# Mutating an antibody against a DUF1905 domain-containing protein

The target was a DUF1905 domain-containing protein from unclassified Armatimonadota.

Target sequence: MEIPFEAVAFEWRGPAPFLFARLPEEAAAQVRAVARELSYGWGCITCTVTVGDTTVKTSLMPKDGGYLVPLKVDLQRAENLTVDSVVVGTVRLGSG

Starting antibody Fv, with each chain numbered sequentially: VH: EVQLQESGPSLVKPSQTLSLTCSVTGDSVTSGFRNWIRKFPGNKLEYMGYINEFGFTYYNPSLKSRISITRDTSKNQYYLQLNSVTTEDTATYYCARGEPHGALTYWGQGTTLTVSS VL: DVLMTQTPLSLPVSLGDQASISCRSSQSLLSKDVYSSLEWYLQKPGQSPKLLIYKVSNRFSGVPDRFSGSGSGTDFTLKISRVEAEDLGVYYCFQVNINSATFGAGTKLELK

All structures and changes in binding described here were computed, and none was measured.

## Around the target's 36–44 stretch

Heavy F33V + light N97V was predicted to destabilize the complex severely. Heavy Phe33 had rested against target Trp42 and Cys44, while light Asn97 only grazed Gly41 and Trp42. The mutant could not be placed reliably. Losing the aromatic ring is a plausible cause, but neither mutation was tested alone.

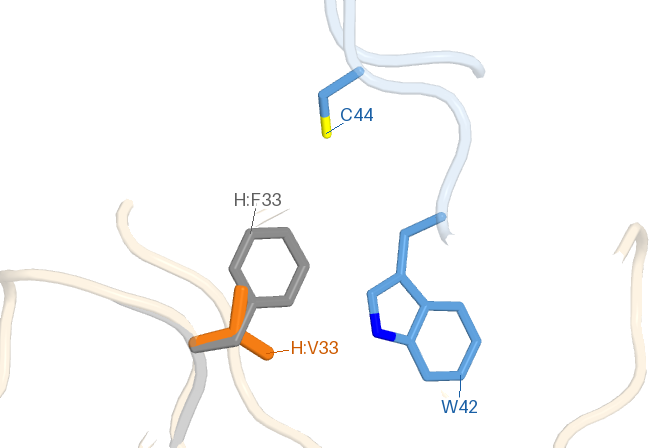
Heavy F33V laid onto the earlier pose by target Trp42 and Cys44, with the old side chain gray, the new one orange and target residues blue. The close-ups each come from a single predicted structure, whose polar contacts are dashed; a bond that most other predictions lack is treated as absent in the text.

Light Y35P, in CDR-L1, was predicted to improve binding and became the running best. Like tyrosine, proline touched target Arg36 and Tyr40 and kept a backbone hydrogen bond with Gly41. Light Asp33 gained a backbone bond with target Arg36 and light Val34 reached Tyr40, although two antibody contacts with Trp42 disappeared. Proline restricts the backbone and may have favored a loop shape that suited this surface.

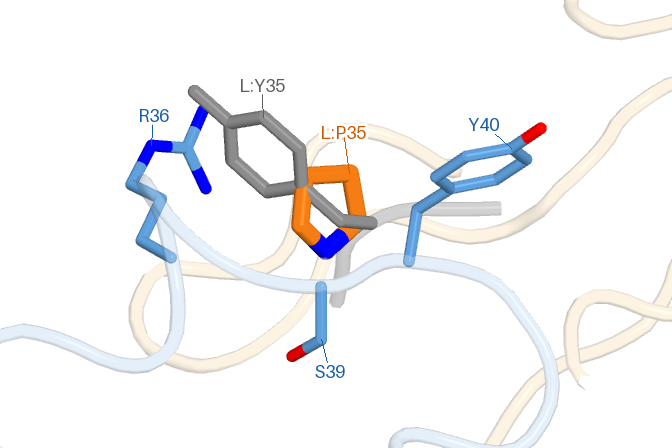
Light Y35P beside target Arg36, Ser39 and Tyr40.

## The heavy-chain loops and their neighbors

Heavy F56M + heavy H101R + light N97S outperformed the running best in silico, and all three mutations were carried forward. In CDR-H2, flexible Met56 kept phenylalanine's contacts with target Phe20 and Leu68 and exchanged Trp12 for Met61. In CDR-H3, Arg101 lost histidine's hydrogen bond to target Tyr40 but bonded to the backbones of Trp42 and Cys44. Light residue 97 stayed peripheral. No single mutation could be credited.

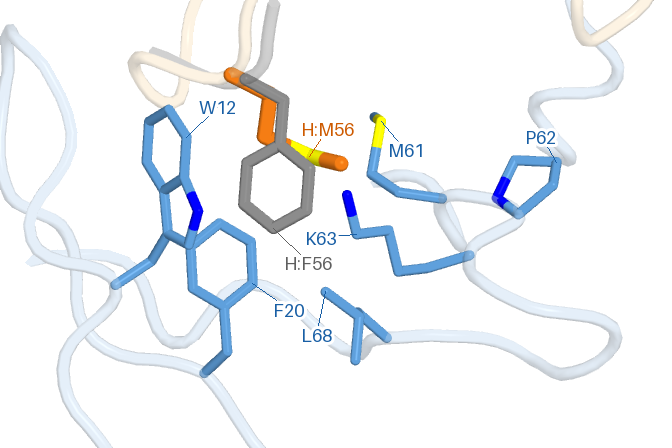
Heavy F56M among target Trp12, Phe20, Met61 and Leu68.

With heavy G55K + heavy M56V + light K32E, predicted affinity decreased sharply. Heavy Lys55 reached target Phe18, where glycine had only brushed Trp12, Pro15 and Ala16. The shorter heavy Val56 touched target Trp12 and Met61 but lost Phe20 and Leu68, and light Glu32 lacked lysine's backbone-mediated bond to Arg36. The antibody shifted, and heavy Phe54 left target Phe18, perhaps crowded out by the new lysine.

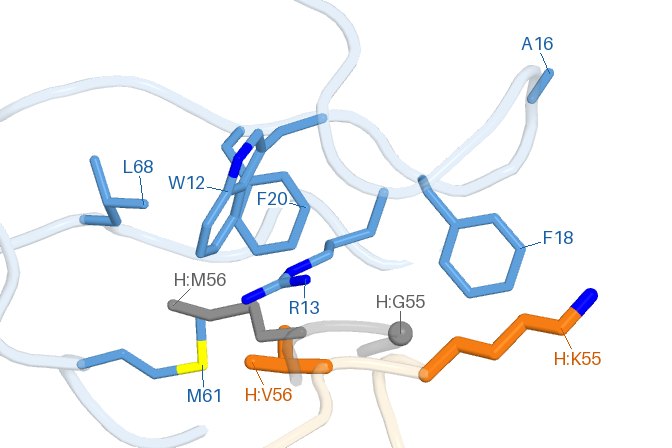
Heavy M56V and G55K near target Trp12, Phe18, Phe20, Met61 and Leu68.

The predicted effect of heavy P100I was strongly negative. Proline had lain against target Cys44, whereas isoleucine found no lasting partner. The pose moved, and contacts with target Pro15 and Arg36 were lost. The branched side chain may have fitted poorly in CDR-H3 as it then stood, with Arg101 next door.

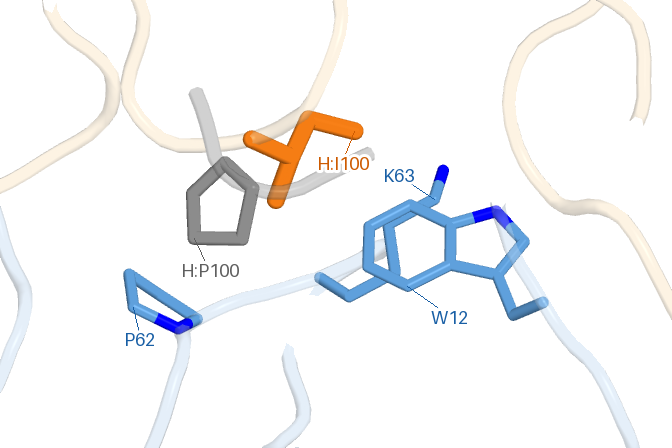
Heavy P100I with target Trp12, Pro62 and Lys63, the old binder laid onto the new pose.

Heavy F54I + light I98L + light S100Y underperformed by a wide margin in silico. Heavy Phe54 had nestled among target Phe18, Phe20, Met61, Pro70 and Lys72. Light Ile98 had touched target Pro62 and formed a backbone bond with Gly41, while light Ser100 skimmed Trp42. No dependable pose emerged, so changing the well-surrounded phenylalanine is only one suspect.

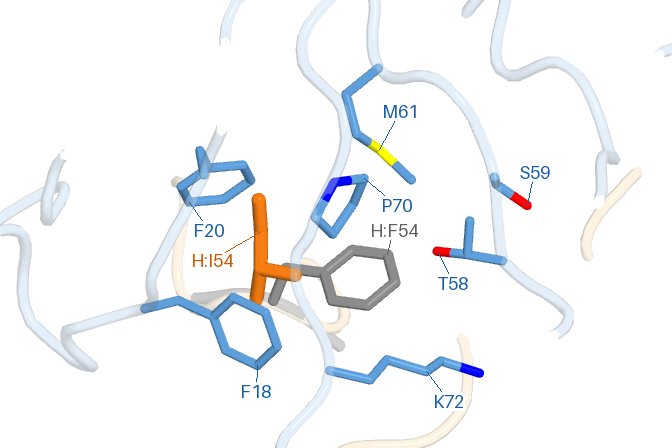
Heavy F54I laid onto the earlier pose among target Phe18, Phe20, Met61, Pro70 and Lys72.

## Beside target Trp42

Heavy G102N + light A101S was predicted to impair binding greatly. Heavy Gly102 had sat at the edge of target Trp42, and light Ala101 directly against it. The mutant's placement was uncertain, but larger, polar side chains may be hard to accommodate beside this mostly nonpolar ring.

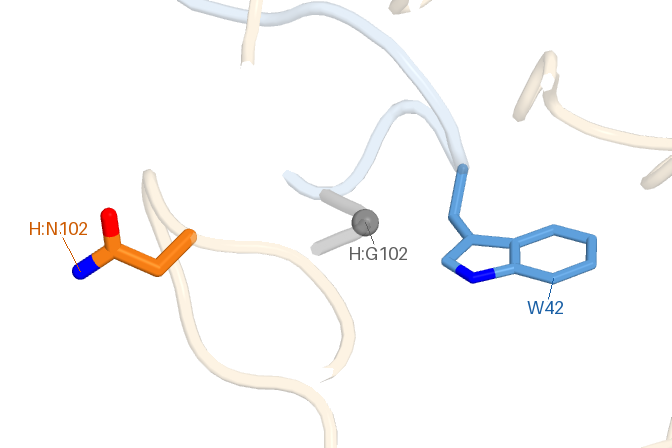
Heavy G102N laid onto the earlier pose next to target Trp42.

Predicted affinity fell steeply with light I98E, in CDR-L3. Glutamate preserved the backbone bond with target Gly41 but lost isoleucine's contact with Pro62, and light Ser31 lost its bond to Arg36. Since this mutation was made alone, it suggests that the side chain matters here, with a charged carboxylate being a poor partner for proline's hydrocarbon ring.

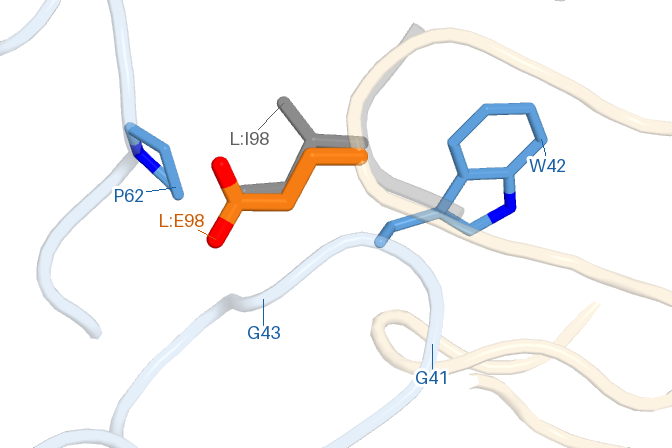
Light I98E near target Gly41, Trp42, Gly43 and Pro62.

For heavy P100I + heavy R101H, the predicted effect was positive, and this mutant became the running best. Ile100 took over proline's contact with target Cys44. The restored His101 kept arginine's contacts with target Tyr40, Trp42 and Cys44 and added a hydrogen bond to Ser39, while light Pro35 regained Tyr40. The same isoleucine had fared much worse beside Arg101, so the neighboring residue mattered. Whether isoleucine itself helped or was merely tolerated remained unresolved.

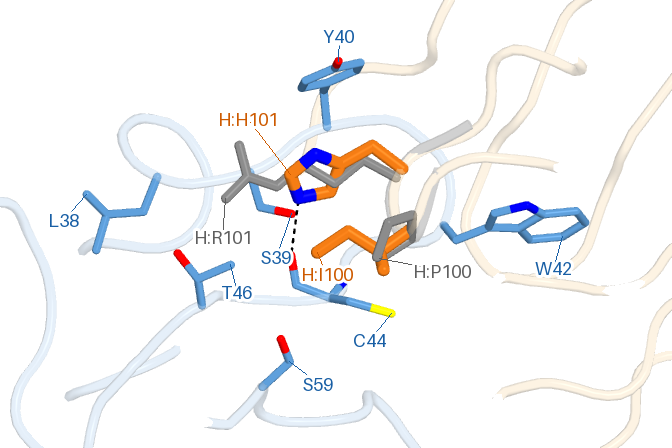
Heavy R101H and P100I by target Ser39, Tyr40, Trp42 and Cys44.

## CDR-H2 and CDR-L1

Heavy F54H + light D33N + light P35Y underperformed the running best in silico. The smaller, more polar heavy His54 lost target Phe18 but retained phenylalanine's other partners. Light Asn33 kept the backbone bond with target Arg36, while light Tyr35 lacked proline's contact with Tyr40. Heavy His101 also lost its bond to target Ser39, so the cost may have been spread over several sites.

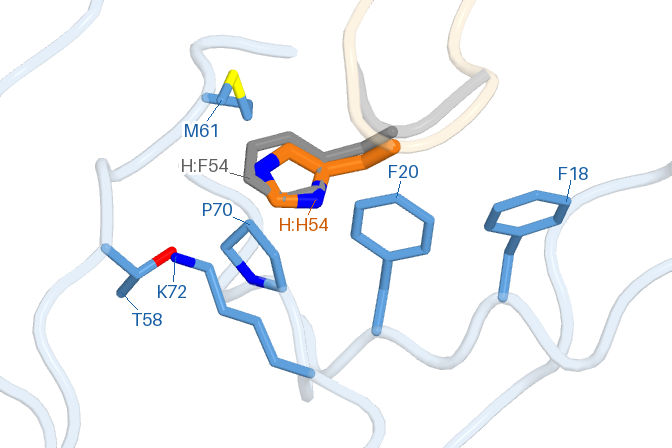
Heavy F54H with target Phe18, Phe20, Met61, Pro70 and Lys72.

A large drop in predicted affinity followed heavy N52E + light D33Q + light S36T. Heavy Asn52 and light Ser36 had made only glancing contact with target Met61 and Gly41, respectively, and light Asp33 had bonded to Arg36 through the backbone. All three replacements were bulkier, but without a trustworthy pose the contacts could not explain the result.

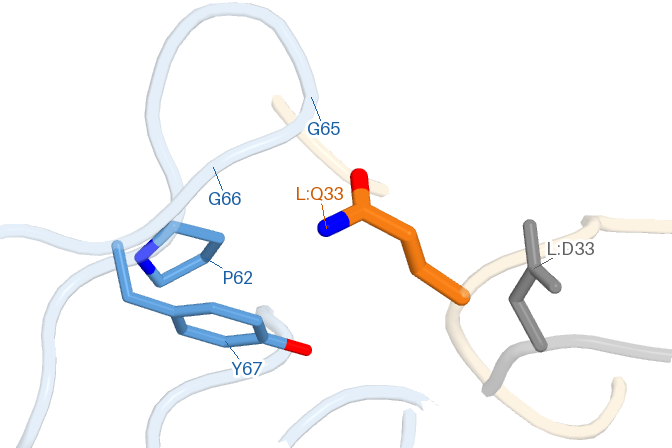
Light D33Q with target Pro62, Gly65, Gly66 and Tyr67.

Heavy F54H + light L30F + light D33N was predicted to destabilize the complex substantially. Heavy His54 kept target Phe18 this time but lost Lys72. Light Phe30 and Asn33 both lacked their predecessors' hydrogen bonds to target Arg36, and heavy His101 lost its bonds to Ser39, Trp42 and Cys44. Asn33 had kept its bond in the earlier F54H mutant, so bulky Phe30 may have disturbed CDR-L1, though the two mutants also differed at light position 35.

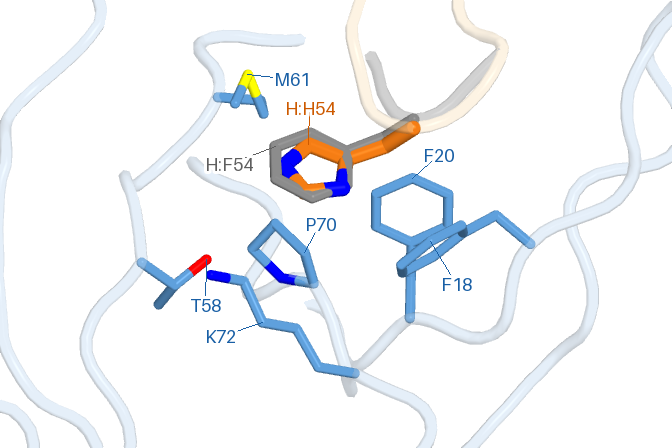
Heavy F54H amid target Phe18, Phe20, Thr58, Met61, Pro70 and Lys72.

Heavy Y58D + light V34R strongly impaired predicted binding. Heavy Tyr58 had leaned on target Trp42, and light Val34 on Ala35, Ser39 and Tyr40. Neither replacement held a persistent contact, and the heavy chain also lost target Pro15 and Ala16. Charged side chains probably suited these packing roles poorly.

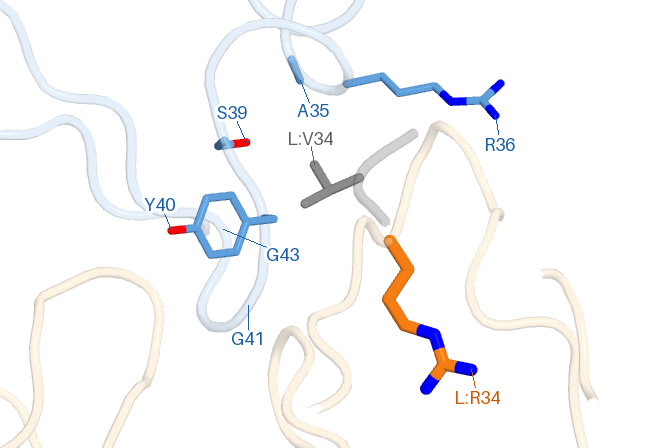
Light V34R near target Ala35, Arg36, Ser39 and Tyr40.

The predicted effect of heavy Y50L + heavy T57A + light S36D was markedly negative. Heavy Tyr50 had pressed against target Trp42 and heavy Thr57 against Pro15, while light Ser36 just reached Gly41. The mutant's pose was unreliable. Shrinking two contacting side chains could have contributed, as could the added charge.

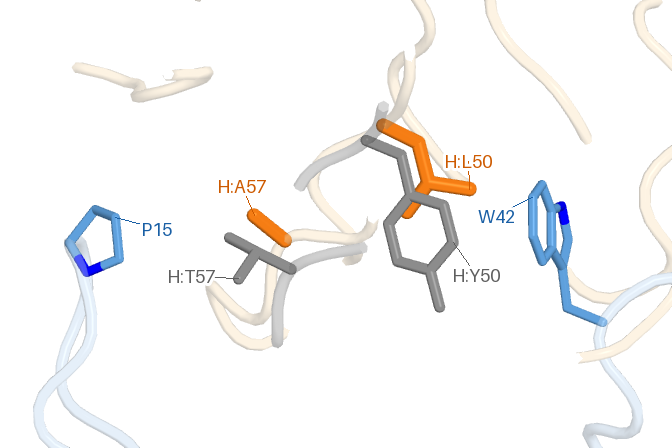
Heavy Y50L and T57A with target Pro15 and Trp42.

Heavy I51Y + heavy H101W + light P35I fell far behind the running best in silico. Heavy Ile51 had touched target Pro15, heavy His101 had engaged Ser39, Tyr40, Trp42 and Cys44, and light Pro35 had met Arg36, Tyr40 and Gly41. No credible pose was found. Added bulk at all three positions may have been too much.

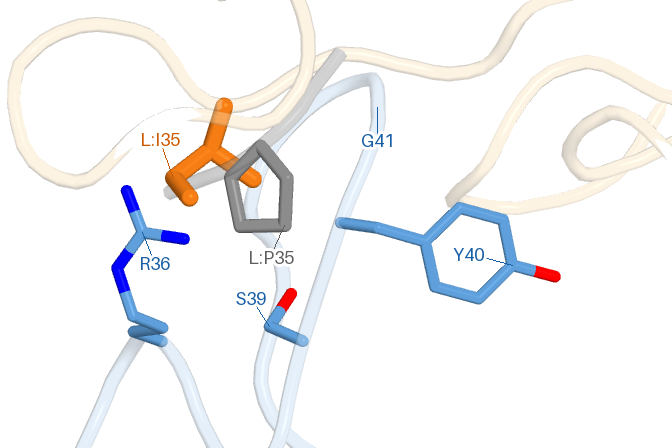
Light P35I laid onto the earlier pose by target Arg36, Ser39, Tyr40 and Gly41.

## What this target wants from a binder

The best design carried heavy F56M + heavy P100I + light Y35P + light N97S, with heavy position 101 back at histidine. It had a confidently modelled interface and was predicted to bind far better than the starting antibody.

Final sequence: VH: EVQLQESGPSLVKPSQTLSLTCSVTGDSVTSGFRNWIRKFPGNKLEYMGYINEFGMTYYNPSLKSRISITRDTSKNQYYLQLNSVTTEDTATYYCARGEIHGALTYWGQGTTLTVSS VL: DVLMTQTPLSLPVSLGDQASISCRSSQSLLSKDVPSSLEWYLQKPGQSPKLLIYKVSNRFSGVPDRFSGSGSGTDFTLKISRVEAEDLGVYYCFQVSINSATFGAGTKLELK

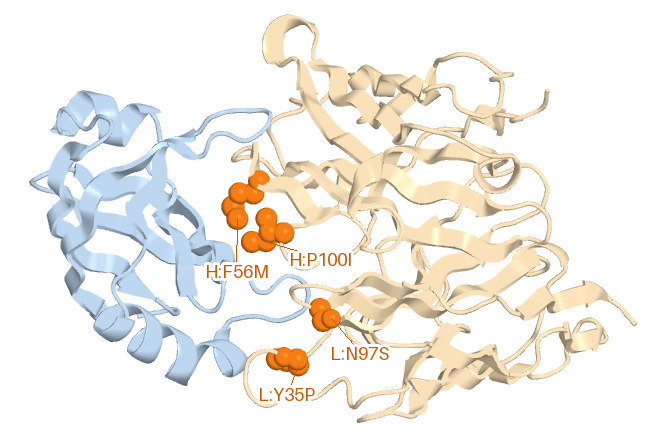
The final complex, with the target pale blue, the binder pale orange and side chains that differ from the start as orange spheres.

The predictions favor surrounding target Trp42 with aromatic side chains (heavy Phe33, Tyr47, Tyr50 and Tyr58) and small nonpolar ones (light Val96 and Ala101). The target's hydrophobic patch around Phe20 and Met61 was best served by phenylalanine at heavy 54 and a sizable nonpolar residue, such as methionine, at heavy 56.

Along the target's 36–44 stretch, the models favor backbone hydrogen bonds: light 30–33 to Arg36, light Pro35 and Ile98 to Gly41, and heavy His101 to Trp42 and Cys44. They prefer proline over tyrosine at light 35, a nonpolar side chain at light 98, and histidine over arginine at heavy 101 when isoleucine precedes it.

The predictions argue against putting charges at packing positions, removing the aromatic rings around target Trp42, or enlarging small residues at the interface's edge. Apart from light I98E, those warnings rest on combined mutations, so they apply less certainly to any one position.